Designing a nanobody against the toxin YoeB

YoeB is a bacterial toxin that cleaves messenger RNA. The site considered here spans several strands, their neighbouring loops, the edge of a helix and the C-terminal tail.

Target sequence: MSSRLLSWTDEAWSDYLYWQNQDKKTLKRINKLINDTKRSPFEGIGKPEPLKENLSGFWSRRIDDTNRLVYAIEDSAIVIISCRYHY

Starting nanobody: EVQLVESGGGLVKPGGSLRLSCAASGFTISSSLMAWFRQAPGKEREFVSAILLGRFTSYARSVKGRFTISRDNAKNSLYLQMNSLRAEDTAVYYCAAIRVRNLASPDYEFEYWGQGTLVTVSS

Modelled complex:
């Protein structure tokens, strides 16, 4: 089994740093979701759901009631697209 | 003000090619999910293709292998190269966008839509 690289968009990295500075509990939740996604990209904690058909290949896991970890699965990478909802 | 303006539509024979453009203003496409939709007369609007970050692409099964989505960040423009066109590709094609920061749920809705450009594939 080849392992996938973990990649971040600039938006996702900014979201991650936001949580690092604002809420360590949420950051720990995100870390757990990412680790679980690396082990099992389509199943596991956070109720993984594919985004609707017009964006196939992209998935969502629940961080909390408002925030989602949105990610894409490629052959060689898991790409974190966002991890914070911006009102 | 956000605007999406499609162009490049026209009449083409089956088997032909056409390249659609969508010029964006009022926001930066590089931080947005960009997509093409189409609507044939009497039918519901349907997904054609999407691109995120210039490399994550998605295509409807009916166009995969024939259509290629791309973008040019410097021109803030989205493109759809349509090859091997068929009569069933006849439709008004729409450009749509949602900013990445608003991708908050699996049932997201696109924020911005263009007015459309007509593609007619006919003998």
């Amino acid at each position: 089994m080849s392992s996938r690289l973990l990649s971040w968009t600039d938006e996702a990295w900014s979201d991650y740093l936001y949580w690092q500075n604002q809420d360590k509990k949420t950051l720990k939740r995100i870390n757990k979701l990412i680790n679980d996604t690396k082990r099992s990209p389509f199943e596991g904690i956070g109720k993984p759901e594919p985004l609707k058909e017009n964006l196939s290949g992209f998935w969502s896991r629940r961080i909390d009631d408002t925030n989602r970890l949105v990610y894409a699965i490629e052959d060689s990478a898991i790409v974190i697209i966002s991890c914070r909802y911006h009102y | 003000e956000v605007q999406l303006v499609e162009s490049g539509g026209g009449l083409v024979k089956p088997g032909g090619s056409l390249r659609l453009s969508c010029a964006a203003s009022g926001f930066t496409i590089s931080s947005s999910l960009m997509a093409w939709f189409r609507q044939a007369p009497g039918k519901e609007r349907e997904f054609v293709s999407a691109i995120l970050l210039g490399r994550f692409t998605s295509y409807a099964r009916s166009v995969k292998g024939r259509f290629t989505i791309s973008r040019d960040n410097a021109k803030n423009s989205l493109y759809l190269q349509m090859n091997s066109l068929r009569a069933e590709d006849t439709a008004v094609y729409y450009c749509a966008a949602i900013r990445v920061r608003n991708l908050a749920s699996p049932d997201y809705e696109f924020e911005y839509w263009g007015q459309g450009t007509l593609v007619t594939v006919s003998s």

All structures and changes in binding below are computed predictions, and none is confirmed by measurement. Residues are numbered sequentially along each chain, not by an antibody scheme. Each trial makes substitutions in the incumbent, the best nanobody so far.

1. What follows from Leu33 to Trp, Val100 to His and Asp107 to Gln? Predicted binding is reduced. Leu33 in CDR1 rests on target Leu55, and Val100 in CDR3 meets target Glu11 and Ile81, while Asp107 only grazes the target. Larger rings may fit poorly, but the variant has no reliable placement to show this.

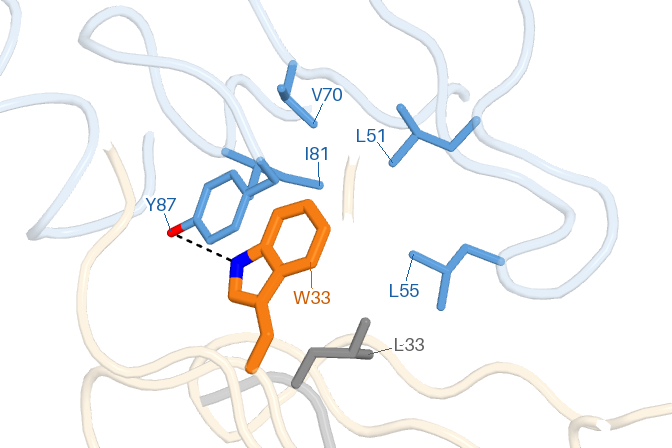
Leu33 to Trp near target Leu51, Leu55 and Val70, with the old side chain gray, the new one orange and target residues blue. Dashes in these pictures mark polar contacts in a single prediction; the text counts only contacts that most of the models share.

2. What about Val100 to Tyr with Ala104 to Tyr? Predicted binding is essentially unchanged, so the starting design stays. Tyr100 keeps target Ile81 but loses target Glu11, and Tyr104 lies against target Tyr85 as alanine does. The extra bulk finds no new partner.

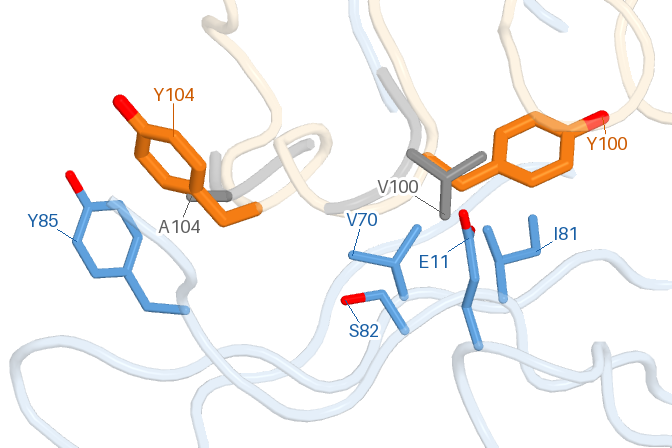
Val100 to Tyr and Ala104 to Tyr, with target Glu11, Ile81 and Tyr85.

3. How do Phe56 to Val, Leu103 to Tyr and Ala104 to Arg fare? They are expected to reduce affinity. Phe56 in CDR2 covers target Phe58, Ala72, Glu74 and Val79. Valine may be too short for that patch, though the variant cannot be placed with confidence and either CDR3 substitution could contribute.

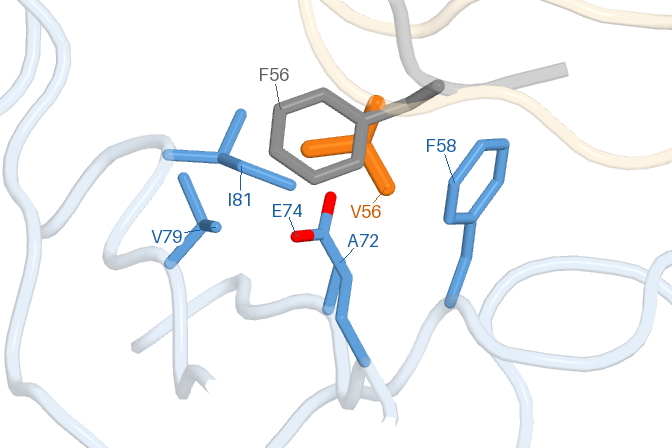
Phe56 to Val, with target Phe58, Ala72, Glu74 and Val79.

4. What happens with Leu33 to Asp and Tyr108 to Leu? Predicted affinity decreases. Both original residues touch target Leu55, and Tyr108 also hydrogen-bonds to target Lys52 and Asn54. No dependable complex emerges, perhaps because a charge arrives beside a hydrophobic residue while an aromatic ring is lost.

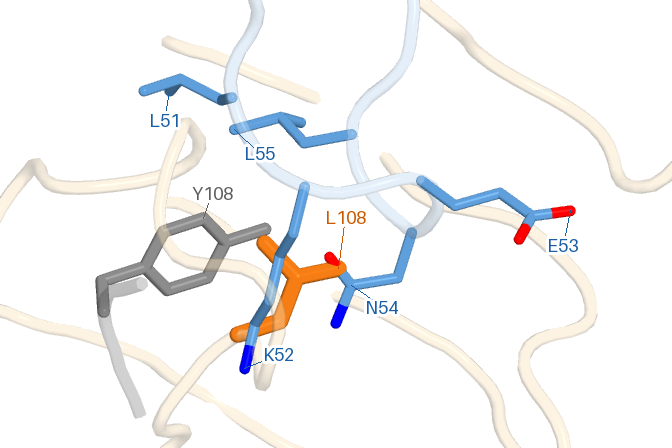
Tyr108 to Leu, overlaid on the incumbent's pose, near target Lys52, Asn54 and Leu55.

5. What do Arg101 to Gln and Ser105 to Val do? They are predicted to be harmless, but bring no gain and are not kept. Position 101 loses its salt bridge to target Glu11 while still touching target His86, and Val105 reaches target Tyr85. Either the bridge is dispensable or the new contact offsets it.

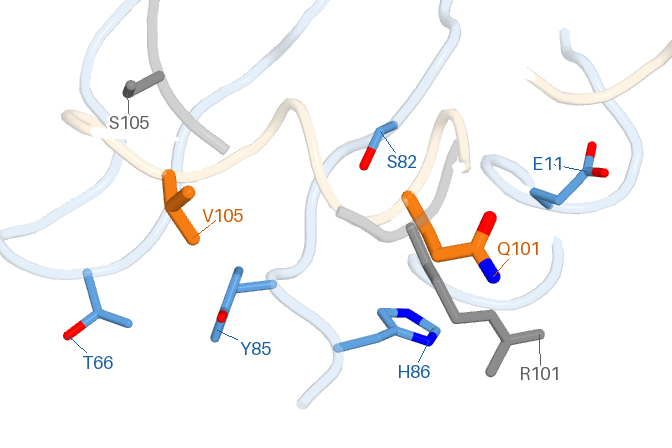
Arg101 to Gln and Ser105 to Val, with target Glu11, Tyr85 and His86.

6. What comes of Leu33 to Tyr, Ala104 to Trp and Phe110 to Ala? The variant is predicted to bind worse. In the incumbent, Ala104 sits against target Tyr85 and Phe110 brushes target Asn54. Tryptophan might crowd the interface, but the new arrangement is too uncertain to reveal a cause.

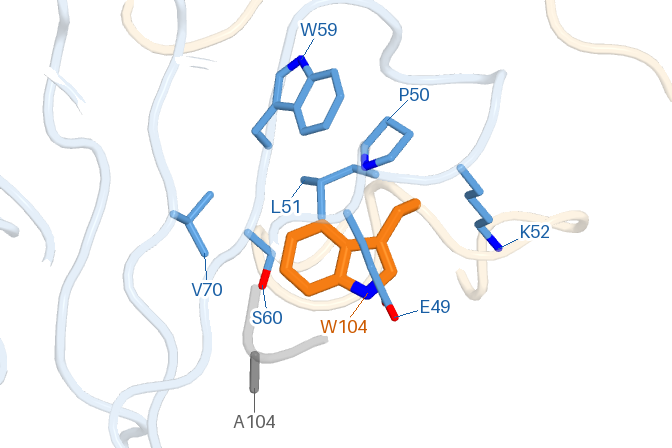
Ala104 to Trp, overlaid on the incumbent's pose, near target Glu49, Leu51 and Val70.

7. What if Leu33 to Tyr comes with Phe110 to Tyr? Predicted affinity holds about level, and the incumbent stays. Tyr33 keeps target Leu55 and adds target Phe58, while Tyr110 remains peripheral. Since tyrosine is tolerated at 33 here, the previous loss more likely involves position 104 or 110.

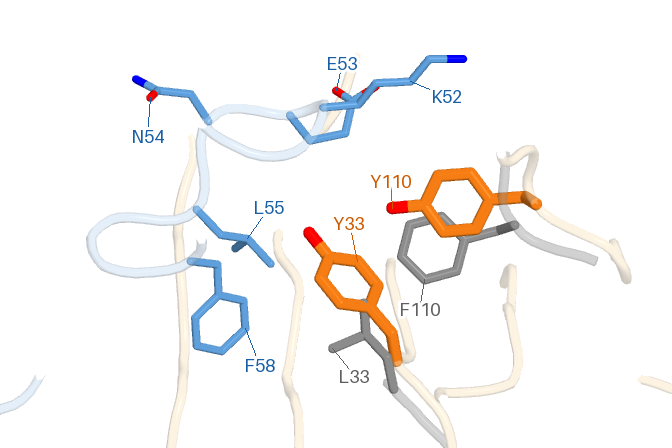
Leu33 to Tyr and Phe110 to Tyr, with target Glu53, Leu55 and Phe58.

8. How does the design respond to Val100 to Ile and Arg101 to Ser? Predicted binding is improved, making this the incumbent. Ser101 gives up the salt bridge to target Glu11 and hydrogen-bonds to the backbone of target His86. Ile100 touches target Glu11 but no longer target Ile81. A short polar side chain plausibly suits the target's tail, although neither substitution is tested alone.

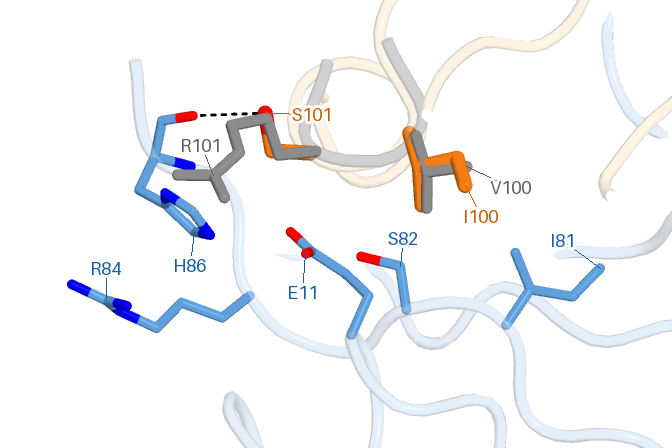
Val100 to Ile and Arg101 to Ser, with target Glu11, Ile81 and His86.

9. What about Ser58 to Asp, Ile100 to His and Ser105 to His? Predicted affinity decreases sharply. Ser58 hydrogen-bonds to the backbone of target Ser56, Ile100 meets target Glu11, and Ser105 meets target Tyr85. Charge or bulk may disturb these close fits, but no trustworthy pose shows how.

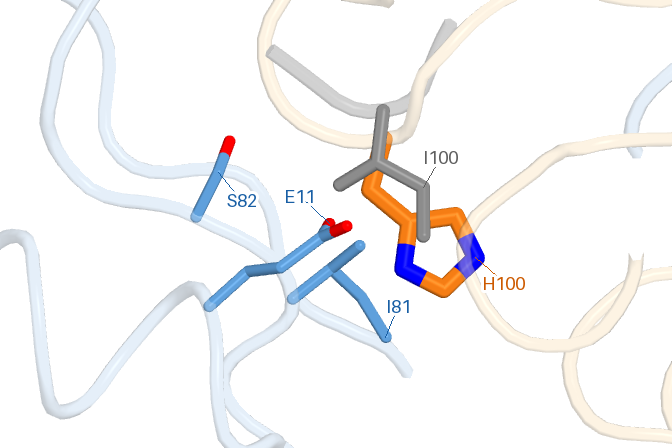
Ile100 to His, with target Glu11, Ile81 and Ser82.

10. What is the effect of Leu53 to Lys, Tyr59 to Asp and Ala104 to Val? The set is predicted to be harmful. Lys53 trades contact with target Thr9 for a salt bridge to target Glu11, and position 59 has no steady partner either way. Val104 keeps a backbone bond to target Arg68 but loses target Arg84, while binder Ser105 leaves target Tyr85. Looser CDR3 packing may outweigh the new bridge.

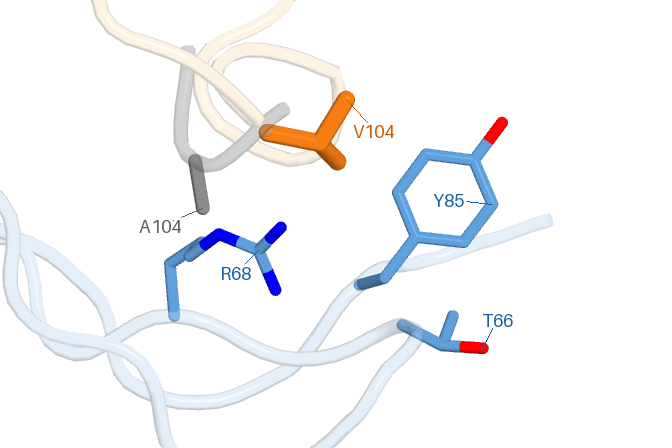
Ala104 to Val, with the old binder overlaid on the new pose, near target Thr66, Arg68 and Tyr85.

11. How do Arg55 to Asp, Tyr59 to Phe and Ser101 to Thr fare? The variant is predicted to bind far worse. Asp55 loses the salt bridge to target Glu74, which may now repel it. Thr101 touches target Glu11 and His86 but lacks serine's hydrogen bond, and Phe59 makes no lasting contact. Either polar loss could matter.

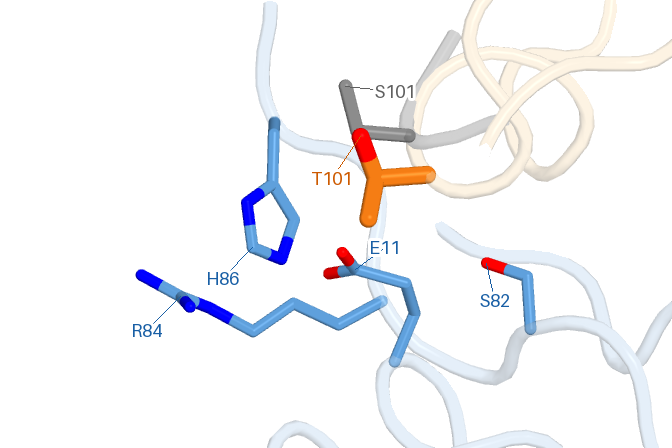
Ser101 to Thr, with target Glu11 and His86.

12. What follows from Arg55 to Ser and Phe56 to Ile? Predicted binding is about the same, and neither is kept. Both positions largely let go of target Glu74, but Ile56 still covers target Phe58 and Val79, and binder Tyr59 gains a backbone bond to target Ser56. Losing the salt bridge therefore seems insufficient to explain the previous trial.

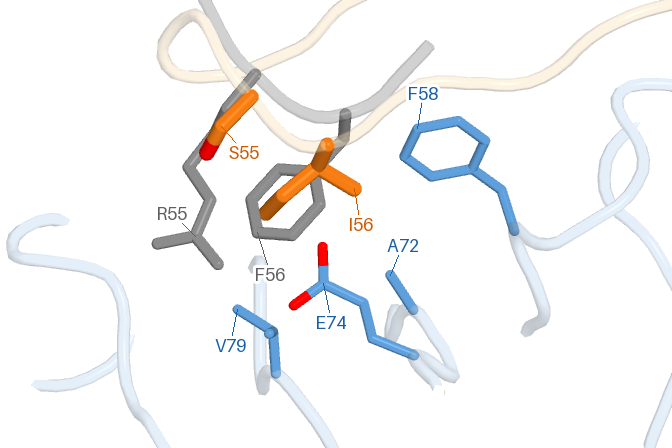
Arg55 to Ser and Phe56 to Ile, with target Phe58, Glu74 and Val79.

13. What happens with Leu53 to Ser, Pro106 to Asp and Tyr108 to Asp? They are expected to reduce affinity greatly. Leu53 contacts target Thr9, Pro106 rests on target Thr66 and Arg68, and Tyr108 lies over target Leu51 and Lys52. The variant cannot be reliably positioned; small polar replacements probably remove packing, and losing proline may loosen CDR3.

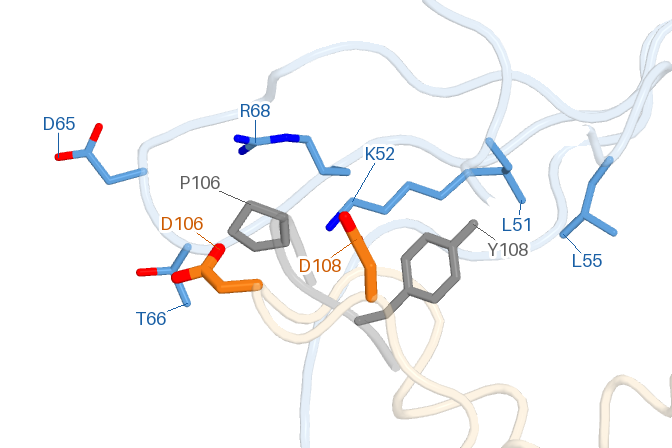
Pro106 to Asp and Tyr108 to Asp, overlaid on the incumbent's pose, near target Leu51, Lys52, Thr66 and Arg68.

14. What do Ser101 to Leu, Ala104 to Phe and Pro106 to Tyr do? Predicted binding is reduced. Leu101 loses the hydrogen bond to target His86, and Phe104 loses the backbone pairing with target Arg68. Tyr106 shifts to target Glu49, Leu51 and Lys52, but these new contacts apparently do not compensate.

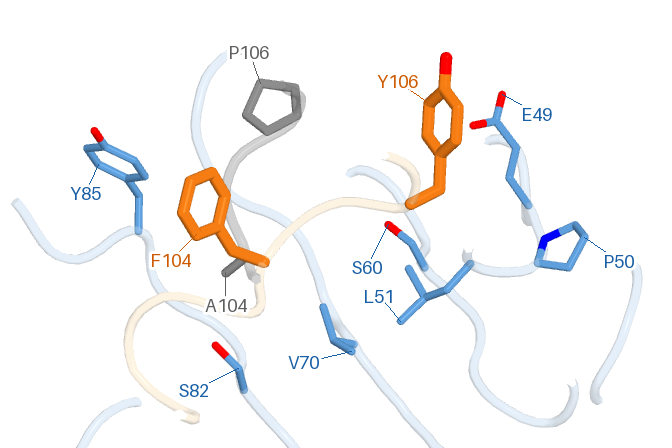
Ala104 to Phe and Pro106 to Tyr, with target Glu49, Leu51 and Tyr85.

15. What comes of Asn102 to Leu, Tyr108 to Trp and Phe110 to Trp? Together they are expected to enhance affinity, and all enter the incumbent. Leu102 reaches target Tyr87 as well as Tyr85, and Trp108 adds target Leu55 to Leu51 and Lys52. Binder Ser101 gains a backbone pairing with target His86, while Trp110 only skims the surface. Broader hydrophobic coverage is a likely reason, though the credit cannot be divided.

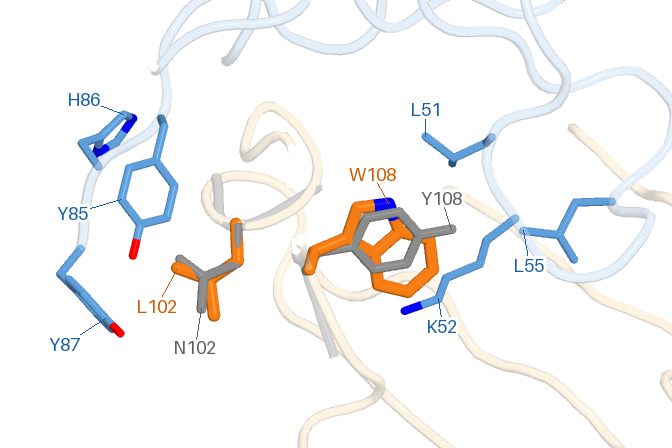
Asn102 to Leu and Tyr108 to Trp, with target Leu51, Leu55, Tyr85 and Tyr87.

16. What about Ser101 to Asn with Glu109 to Tyr? The pair is predicted to be harmful. Asn101 retains a hydrogen bond to target His86 but loses the backbone pairing. Tyr109 forfeits a salt bridge to target Lys52 and finds no steady replacement. Either loss could be responsible.

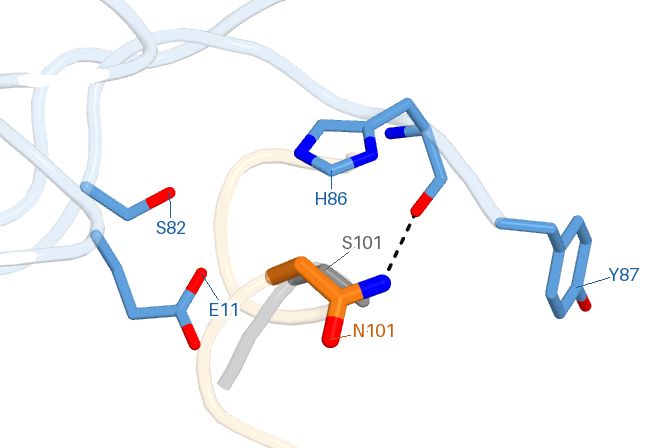
Ser101 to Asn, with target Glu11, His86 and Tyr87.

17. How do Phe56 to Leu, Ser58 to Thr and Trp110 to His fare? Predicted affinity decreases steeply. Phe56 and Ser58 both lean on target Phe58, Ser58 hydrogen-bonds to target Ser56, and Trp110 is marginal. Because isoleucine is tolerated at 56, suspicion falls more on 58 or 110, but without a credible pose the cause stays open.

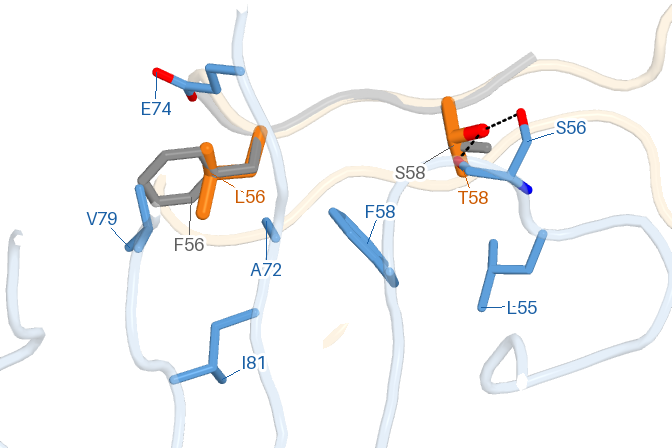
Phe56 to Leu and Ser58 to Thr, with target Ser56, Phe58 and Val79.

The best design comes from trial 15 and carries Val100 to Ile, Arg101 to Ser, Asn102 to Leu, Tyr108 to Trp and Phe110 to Trp. It is predicted to bind far better than the start, with moderate confidence in the modelled interface.

Final nanobody: EVQLVESGGGLVKPGGSLRLSCAASGFTISSSLMAWFRQAPGKEREFVSAILLGRFTSYARSVKGRFTISRDNAKNSLYLQMNSLRAEDTAVYYCAAIRISLLASPDWEWEYWGQGTLVTVSS

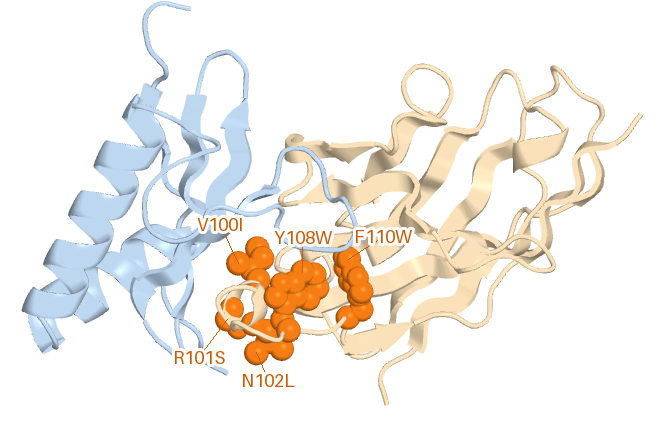
The final complex, with the target pale blue, the binder pale orange and side chains that differ from the start as orange spheres.

The predictions favor a CDR3 that combines backbone hydrogen bonds with hydrophobic coverage. Small residues, Ser101 and Ala104, pair with the backbone of target His86 and Arg68. Larger ones cover the flanks, Leu102 on target Tyr85 and Tyr87, and Trp108 on target Leu51, Lys52 and Leu55. Ile100 and Pro106 add packing, and Glu109 meets the charge of target Lys52.

In CDR2, they favor a sizeable hydrophobic residue at 56, against target Phe58 and Val79, and serine at 58 beside target Ser56. Salt bridges to target Glu11 and Glu74 appear optional. Because every trial combines substitutions, the cautions are inferences: avoid aspartate at binder positions 33, 55, 58, 106 and 108, histidine at 100, and replacements at 101 or 104 that cost hydrogen bonds to the target's backbone.